Designing a Minibinder for a Streptosporangiales Transcriptional Repressor

The target is a transcriptional repressor from Streptosporangiales, or possibly one domain of it.

Target sequence: MIGRVASLVTRRIVEGCGSGHLGLEFAARAGRDEHTRQVLTPMRRDQREGAARSIAEVAERTGVRPAVDLHQAALILHCLTNGLVNEHIANPEAVDAEAVERALTAVLTCLLPPPPSDDPPRS

Starting binder sequence: MSEILEEMRAIAQFLLIFLGLLEPPDGGKEIELAEDIKKKSDGDGSDELDELLKQYKKDHKRYKKIVKAIRKIIKKLDKLIEEEEKKEK

A model of the two together, with the target as the first chain:
């Protein structure tokens, strides 16, 4: 599961340069323009709240128990995905598809740990 | 079979989570913000922002198609999972 999610999200990140560039432009302006910040703040909050609700739904259905509370998981993933987009744009040779996929895999593995060892043993 | 279908559904649902974090599901607010910035930024900066906005609109159309396709896949998986549970009963 995690590996397939990381691979597909990586492909979207490296292929979505247009949306990433616009996002960087907004972030740069938000530091010096109150109007930009006032538009971006609730928009980014709504994205995280939507993600938290979706994580809750998949956790309930699958029995996957995130390692942190749902709002923290959403924040971590939001910061990670934006950071990976920004680093890929700024330095695509160093932060290439392989680096992006490894970062996503590592973080997802930490946030969505495998089932506890007290599952029925295999003989 | 049901475990495989549930795993596929979980993958699809996580893809929706990441798509919603990478880009606002309603791209209208980003377009409006870009238009507002463009009005304030005459000259070369406005032309560069125009090109970024054109690329974003193309990417956002593709984004919406991908989201729609994934939601259809989840609906098909839910139907298949329901049918599989009936066979096991």
């Amino acid at each position: 599961m995690i590996g397939r999610v990381a691979s597909l999200v990586t492909r979207r990140i490296v292929e979505g340069c247009g949306s990433g560039h616009l996002g960087l432009e907004f972030a740069a302006r938000a530091g010096r323009d109150e109007h930009t910040r006032q538009v971006l703040t609730p928009m980014r909050r709504d994205q995280r709240e939507g993600a938290a609700r979706s994580i809750a739904e998949v956790a309930e259905r699958t029995g996957v128990r995130p390692a942190v509370d749902l709002h923290q998981a959403a924040l971590i993933l939001h910061c990670l995905t934006n950071g990976l987009v920004n680093e890929h744009i700024a330095n695509p040779e160093a932060v290439d598809a392989e680096a992006v996929e490894r970062a996503l895999t590592a973080v997802l593995t930490c946030l969505l740990p495998p089932p506890p060892s007290d599952d029925p043993p295999r003989s | 079979m049901s475990e495989i279908l549930e795993e596929m559904r979980a993958i699809a649902q996580f893809l929706l989570i990441f798509l919603g974090l990478l880009e606002p599901p309603d791209g209208g607010k980003e377009i409006e913000l870009a238009e507002d910035i463009k009005k304030k930024s005459d000259g070369d900066g406005s032309d560069e922002l125009d090109e970024l906005l054109k690329q974003y609109k193309k990417d956002h159309k593709r984004y919406k198609k991908i989201v729609k396709a994934i939601r259809k896949i989840i609906k098909k998986l839910d139907k298949l999972i329901e049918e599989e549970e009936k066979k096991e009963k």

Every structure and binding outcome described here is a computational prediction, not a measurement.

The first mutant carries F18Y. In the starting binder, our initial incumbent, F18 of helix 1 nestles among target V5, V9, L77, T81, L104 and L108. With F18Y in place, the binder is predicted to underperform the incumbent. The tyrosine loses target L77 and L108, probably because its hydroxyl is poorly accommodated in so nonpolar a pocket.

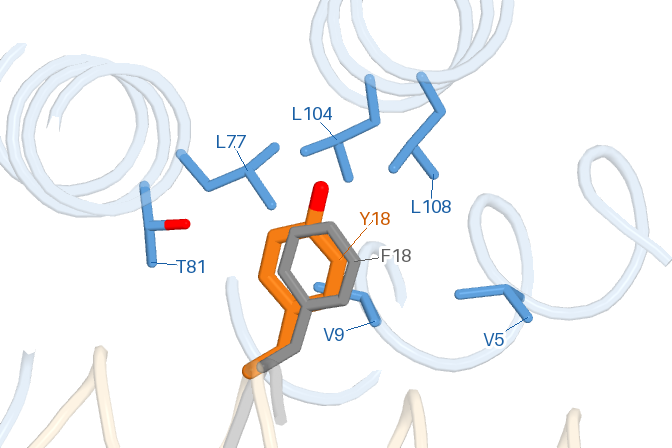
F18Y near target V5, V9, L77 and L108, with the old side chain gray, the new one orange and target residues blue. Dashes in these pictures mark polar contacts in a single prediction; the discussion ignores those that don't recur across predictions.

The next mutant combines F14R, D36T, Q55S and R62K. Binder F14 lies against target M1, V5, V58 and L112; D36 hydrogen-bonds to target H35, Q55 grazes target G18, and R62 sits near the like-charged target R12. Following these edits, the binder is expected to bind far less tightly. It cannot be placed reliably on the target. Burying a charge at hydrophobic position 14 is the likeliest cause, although no edit is isolated.

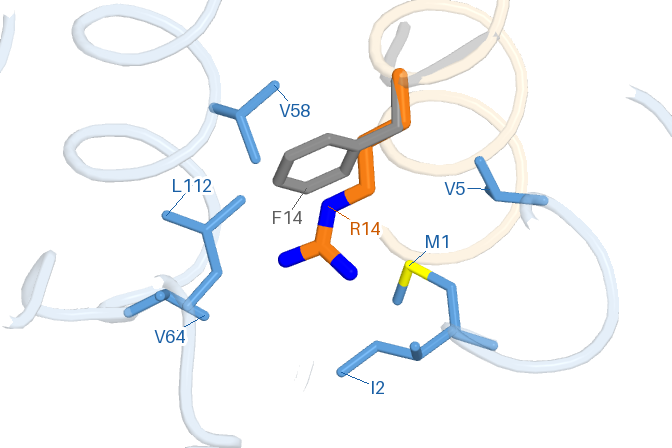
F14R near target M1, V5, V58 and L112.

Now consider E6A, L21I, K29M and I81V. Binder L21 contacts target A51, L77 and H78, and its backbone hydrogen-bonds to target Q47. E6 forms a salt bridge with target R61, while K29 and I81 only brush target M43 and R61, respectively. When these edits enter the incumbent, predicted binding declines sharply. No dependable bound arrangement emerges. Isoleucine branches close to the backbone and may fit badly at position 21, but the other edits could contribute.

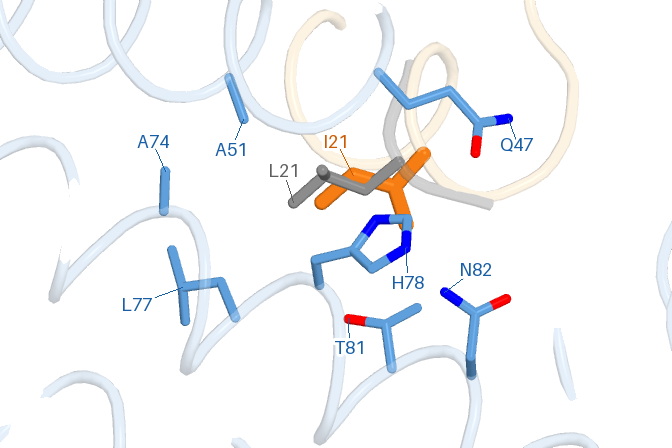
L21I near target Q47, A51, L77 and H78.

K40N alters a lysine in binder helix 2 that just reaches target D33. The binder bearing K40N is predicted to engage the target about as tightly as the incumbent does. The asparagine makes no lasting contact, suggesting that the lysine's contributes little. A tie leaves the incumbent unchanged.

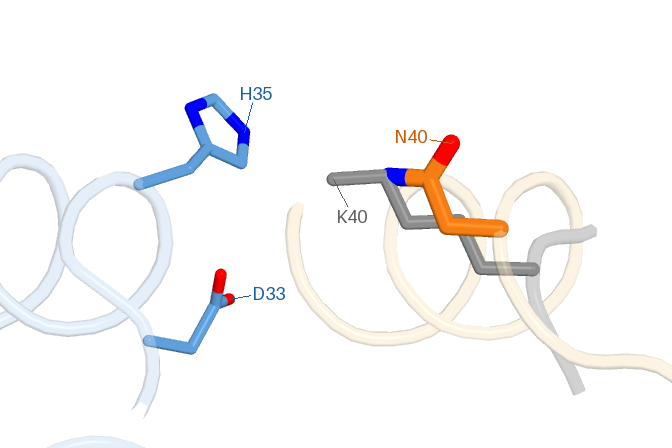
K40N near target D33 and H35.

E7Q, Q13D, G20A and L21F all fall in binder helix 1. E7 hydrogen-bonds to the backbone of target M1, and Q13 rests against target V58. G20 and L21 make backbone hydrogen bonds to target Q47, with the leucine beside target A51, L77 and H78. With these edits, the binder is predicted to fall far below the incumbent. Yet F21 adds contacts with target A74 and T81, D13 pairs with target R61, and the backbone bonds survive. Q7 loses its hydrogen bond. Crowding at positions 20 and 21 is conceivable, but the contacts do not explain so large a decline.

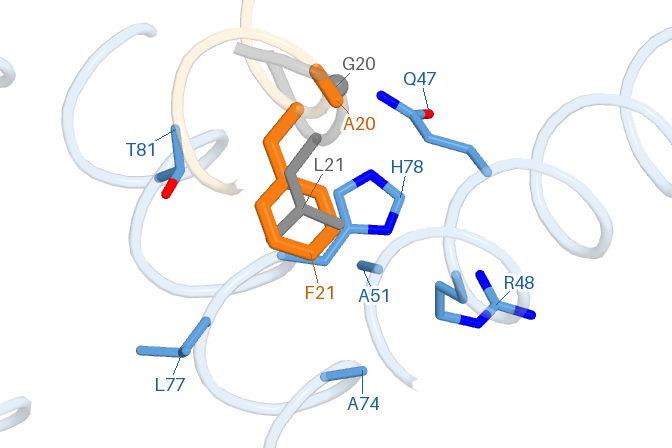
L21F and G20A near target Q47, A51, L77 and H78.

I11Y, G20H, L22W and A34F each enlarge a binder residue. I11 touches target M1, R4 and V5, and G20 bonds to target Q47. Binder L22 meets target R12, I13 and T81, while A34 faces target F26. Following these edits, the binder is expected to bind much less tightly. H20 loses the backbone bond, Y11 leaves target M1, W22 trades target T81 for V85, and F34 trades target F26 for L22. Together, the bulky groups may displace a closely fitted binder.

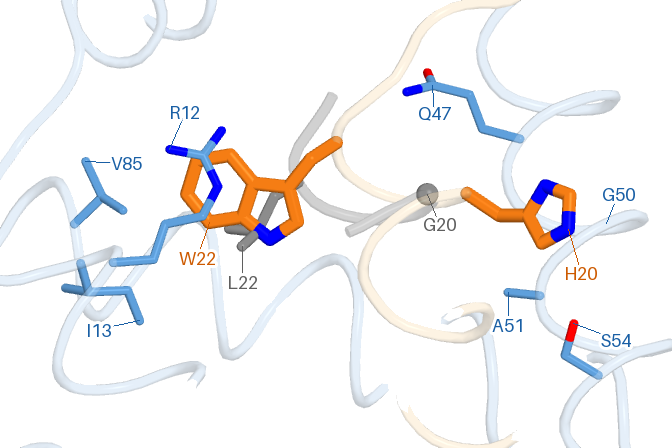
L22W and G20H near target R12, I13, Q47 and A51.

Another mutant joins A10L, P24Q, E30Y and I81Q. Binder A10 skims target M1, V58 and T62; P24 contacts target M43 and Q47; E30 lies against target F26 and M43; and I81 brushes target R61. When these edits are introduced, predicted binding holds roughly steady. L10 settles against target M1 and T62, Y30 reaches target L22, and Q24 and Q81 hydrogen-bond to target Q47 and R61, respectively. Gains and costs may cancel, so added contacts alone are an unreliable guide.

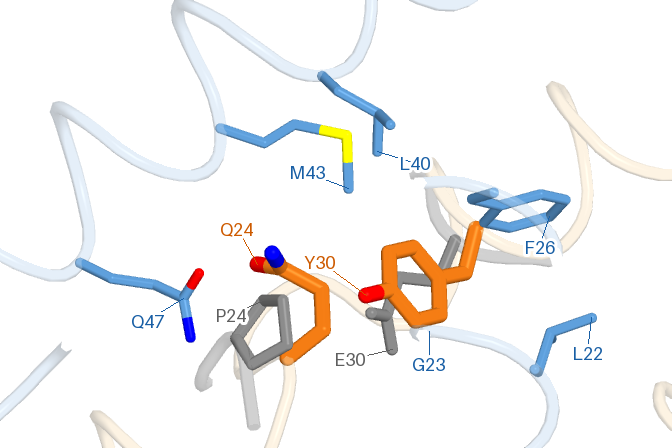
E30Y and P24Q near target L22, F26, M43 and Q47.

E6Q neutralizes a binder glutamate that forms a salt bridge with target R61. The binder bearing E6Q is modelled to engage the target about as tightly as the incumbent. The glutamine only grazes R61. This bridge seems dispensable, perhaps because binder D78 also pairs with that arginine.

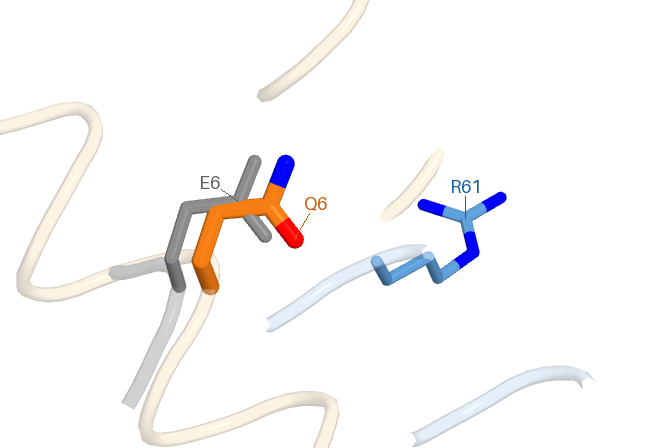
E6Q near target R61.

Y56K replaces a tyrosine in binder helix 3 that leans against target S19 and L22. With Y56K in place, the binder is predicted to underperform the incumbent. The lysine keeps target L22 but loses S19, and binder E23 loses its salt bridge to target R12. Although binder D59 gains a hydrogen bond to target S19, a flexible, charged chain probably covers this surface less well than a ring.

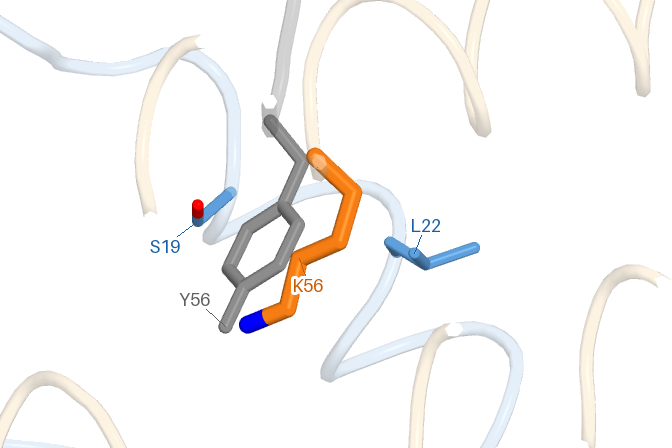
Y56K near target S19 and L22.

L15M changes a leucine in binder helix 1 that contacts target L8. Following L15M, the binder is expected to bind about as tightly as the incumbent. Methionine keeps that contact and adds target V9. Either nonpolar side chain appears adequate.

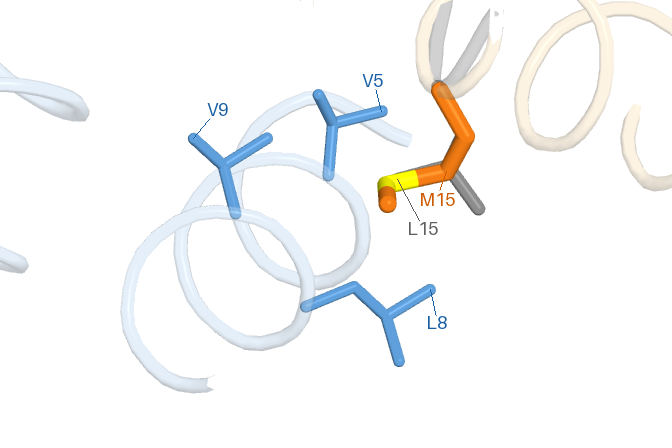
L15M near target V5, L8 and V9.

E30M alters the glutamate in binder helix 2 that lies against target F26 and M43. When E30M is introduced into the incumbent, predicted binding improves. Methionine retains both neighbors and reaches target L22, while the backbone of binder L21 gains a hydrogen bond to target H78. A flexible, nonpolar chain probably suits this greasy patch better than a carboxylate, which is costly to strip of water. Tyrosine reached the same patch without a net gain, but came with other edits. The E30M mutant becomes the incumbent.

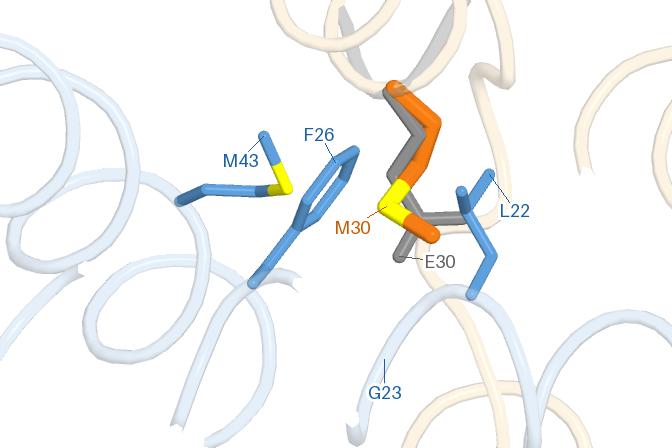
E30M near target L22, F26 and M43.

L19H replaces a binder leucine lying along target R12. The binder bearing L19H is predicted to engage the target about as tightly as the incumbent. Histidine adds a hydrogen bond to R12, but binder E23 loses its salt bridge to that arginine, so one polar interaction may simply replace another.

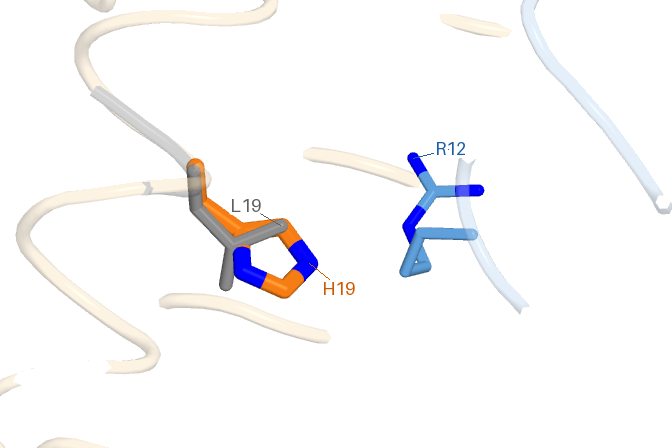
L19H near target R12.

E6K, L33M, A34L and D78N come together. Binder E6 and D78 both form salt bridges with target R61. L33 contacts target F26, T36 and V39, and A34 also meets target F26. With these edits, the binder is predicted to underperform the incumbent. Both bridges disappear, M33 trades target T36 for L40, and L34 stays against target F26. Since E6Q was tolerated, losing both acids or placing a lysine near R61 may be the difficulty, though the helix 2 edits could share the blame.

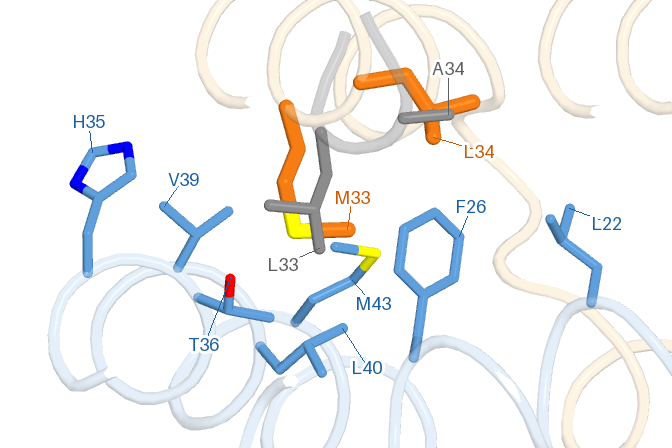
L33M and A34L near target F26, T36, V39 and L40.

E51R reverses a charge in binder helix 3, at a position with no persistent target contact. Following E51R, the binder is expected to bind about as tightly as the incumbent. The arginine also finds no partner, which probably explains the indifference.

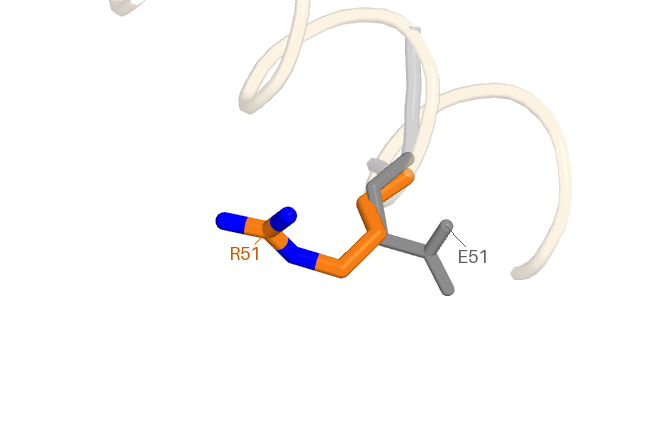
E51R, with no target residue close enough to be drawn.

Next come E3N, E7D, E23K and K40S. Binder E3 has no regular partner, E7 hydrogen-bonds to the backbone of target M1, E23 pairs with target R12, and K40 skims target H35. When these edits are introduced, predicted binding declines steeply. N3, D7 and S40 make no lasting contacts, and K23 only grazes target Q47. Binder L21 also loses its backbone bond to target H78. Because L19H lost the E23 bridge harmlessly, repulsion between K23 and target R12, or the lost bond at position 7, may matter more than the bridge itself.

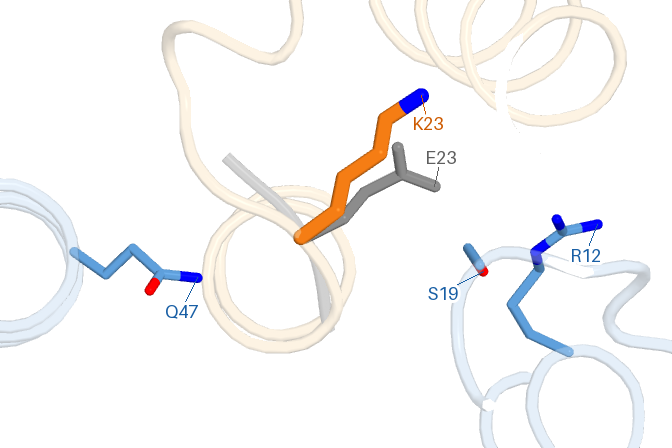
E23K near target R12, S19 and Q47.

E3W puts a large ring near the binder's amino terminus, where the glutamate has no regular target partner. The binder bearing E3W is predicted to engage the target about as tightly as the incumbent. Tryptophan establishes no stable contact either, so its hydrophobic surface apparently goes unused.

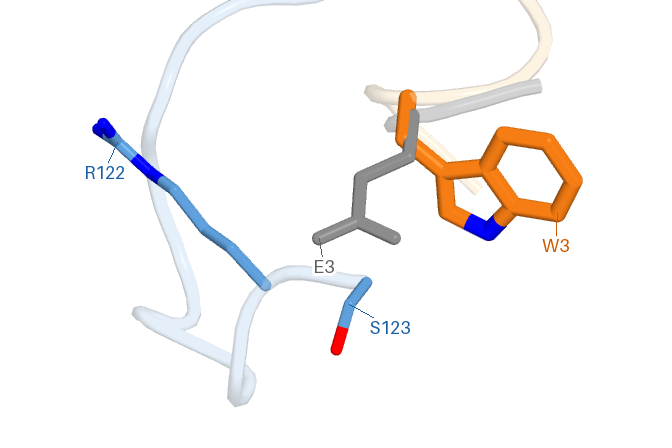
E3W near target R122 and S123.

Now take F18L, L22I, G45E and Y63H. In the incumbent, F18 contacts target V5, V9, L77, T81 and L108, and binder L22 meets target R12 and I13. G45 has no persistent partner, and Y63 brushes target R12. With these edits, the binder is predicted to outperform the incumbent. L18 keeps target V9, L77 and L108, while I22 adds target T81. E45 forms a salt bridge with target R29, despite the nearby target E25, and H63 hydrogen-bonds to target R12. Binder L21 gains a backbone bond to target N82. A smaller nonpolar residue at 18 may let helix 1 seat better, and the new polar pairs may help, but credit cannot be divided. All four edits pass into the new incumbent.

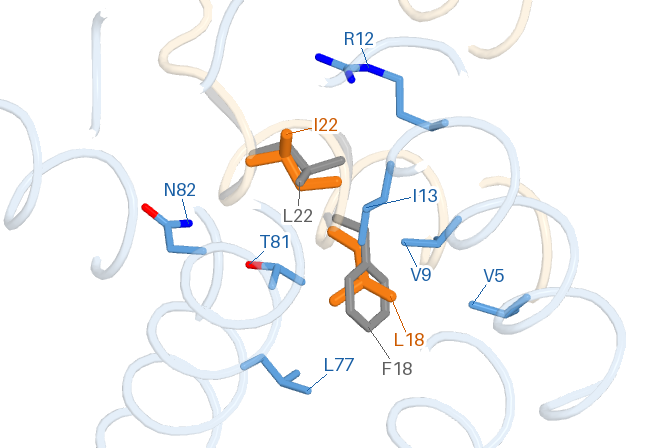
F18L and L22I near target V9, R12, I13, L77 and T81.

L19H returns on this background, where binder L19 still lies along target R12. Following L19H, the binder is expected to bind about as tightly as the incumbent. H19 touches R12 without a hydrogen bond, and binder H63 no longer lies against that arginine. Position 19 seems to accept either residue, and the leucine stays.

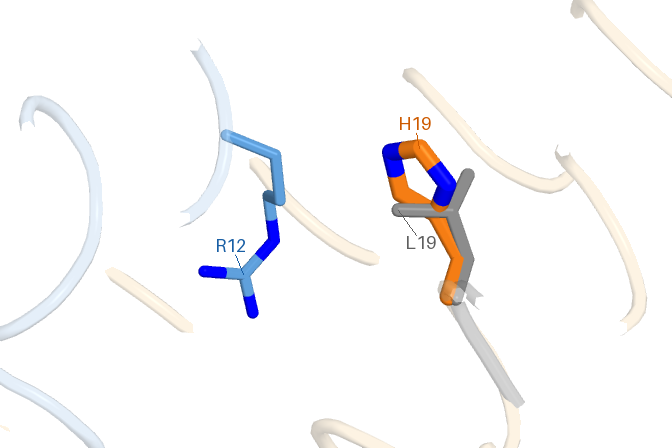
L19H near target R12.

The best design overall carries F18L, L22I, E30M, G45E and Y63H. It is predicted to bind far better than the starting binder, with a confidently modelled interface.

Final binder sequence: MSEILEEMRAIAQFLLILLGLIEPPDGGKMIELAEDIKKKSDGDESDELDELLKQYKKDHKRHKKIVKAIRKIIKKLDKLIEEEEKKEK

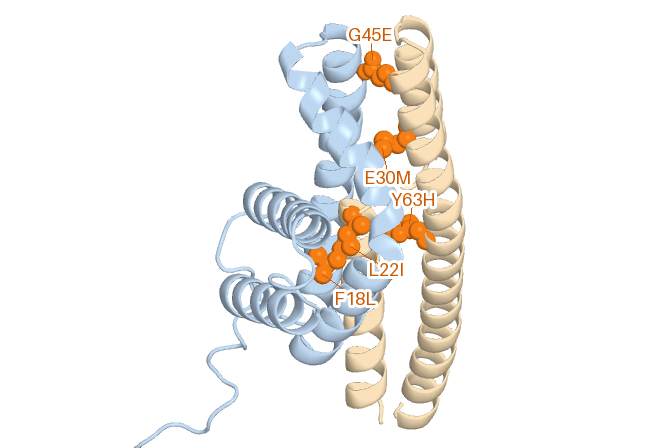
The final complex, with the target pale blue, the binder pale orange and side chains that differ from the start shown as orange spheres.

For this target, the predictions favor a nonpolar face on binder helix 1: F14 against target V5 and V58, leucine at 18 against target V9, L77 and L108, and isoleucine at 22 beside target I13 and T81. They favor retaining G20 and L21, whose backbone bonds reach target Q47 and, from L21, target H78 and N82. In helix 2, methionine at 30, the only improvement isolated to one edit, covers target L22, F26 and M43. In helix 3, tyrosine at 56 is preferred to lysine beside target S19 and L22.

Around this core, the favored design offers acidic or hydrogen-bonding partners to the target's arginines: E23 and H63 for R12, E45 for R29, and E6 and D78 for R61. Binder positions 3, 15, 19, 40 and 51 tolerate the single edits tried. The predictions argue against a hydroxyl at 18 and, less certainly because the edits came in groups, against charge at 14, extra bulk at 20 to 22, and lysines facing target R12 or R61.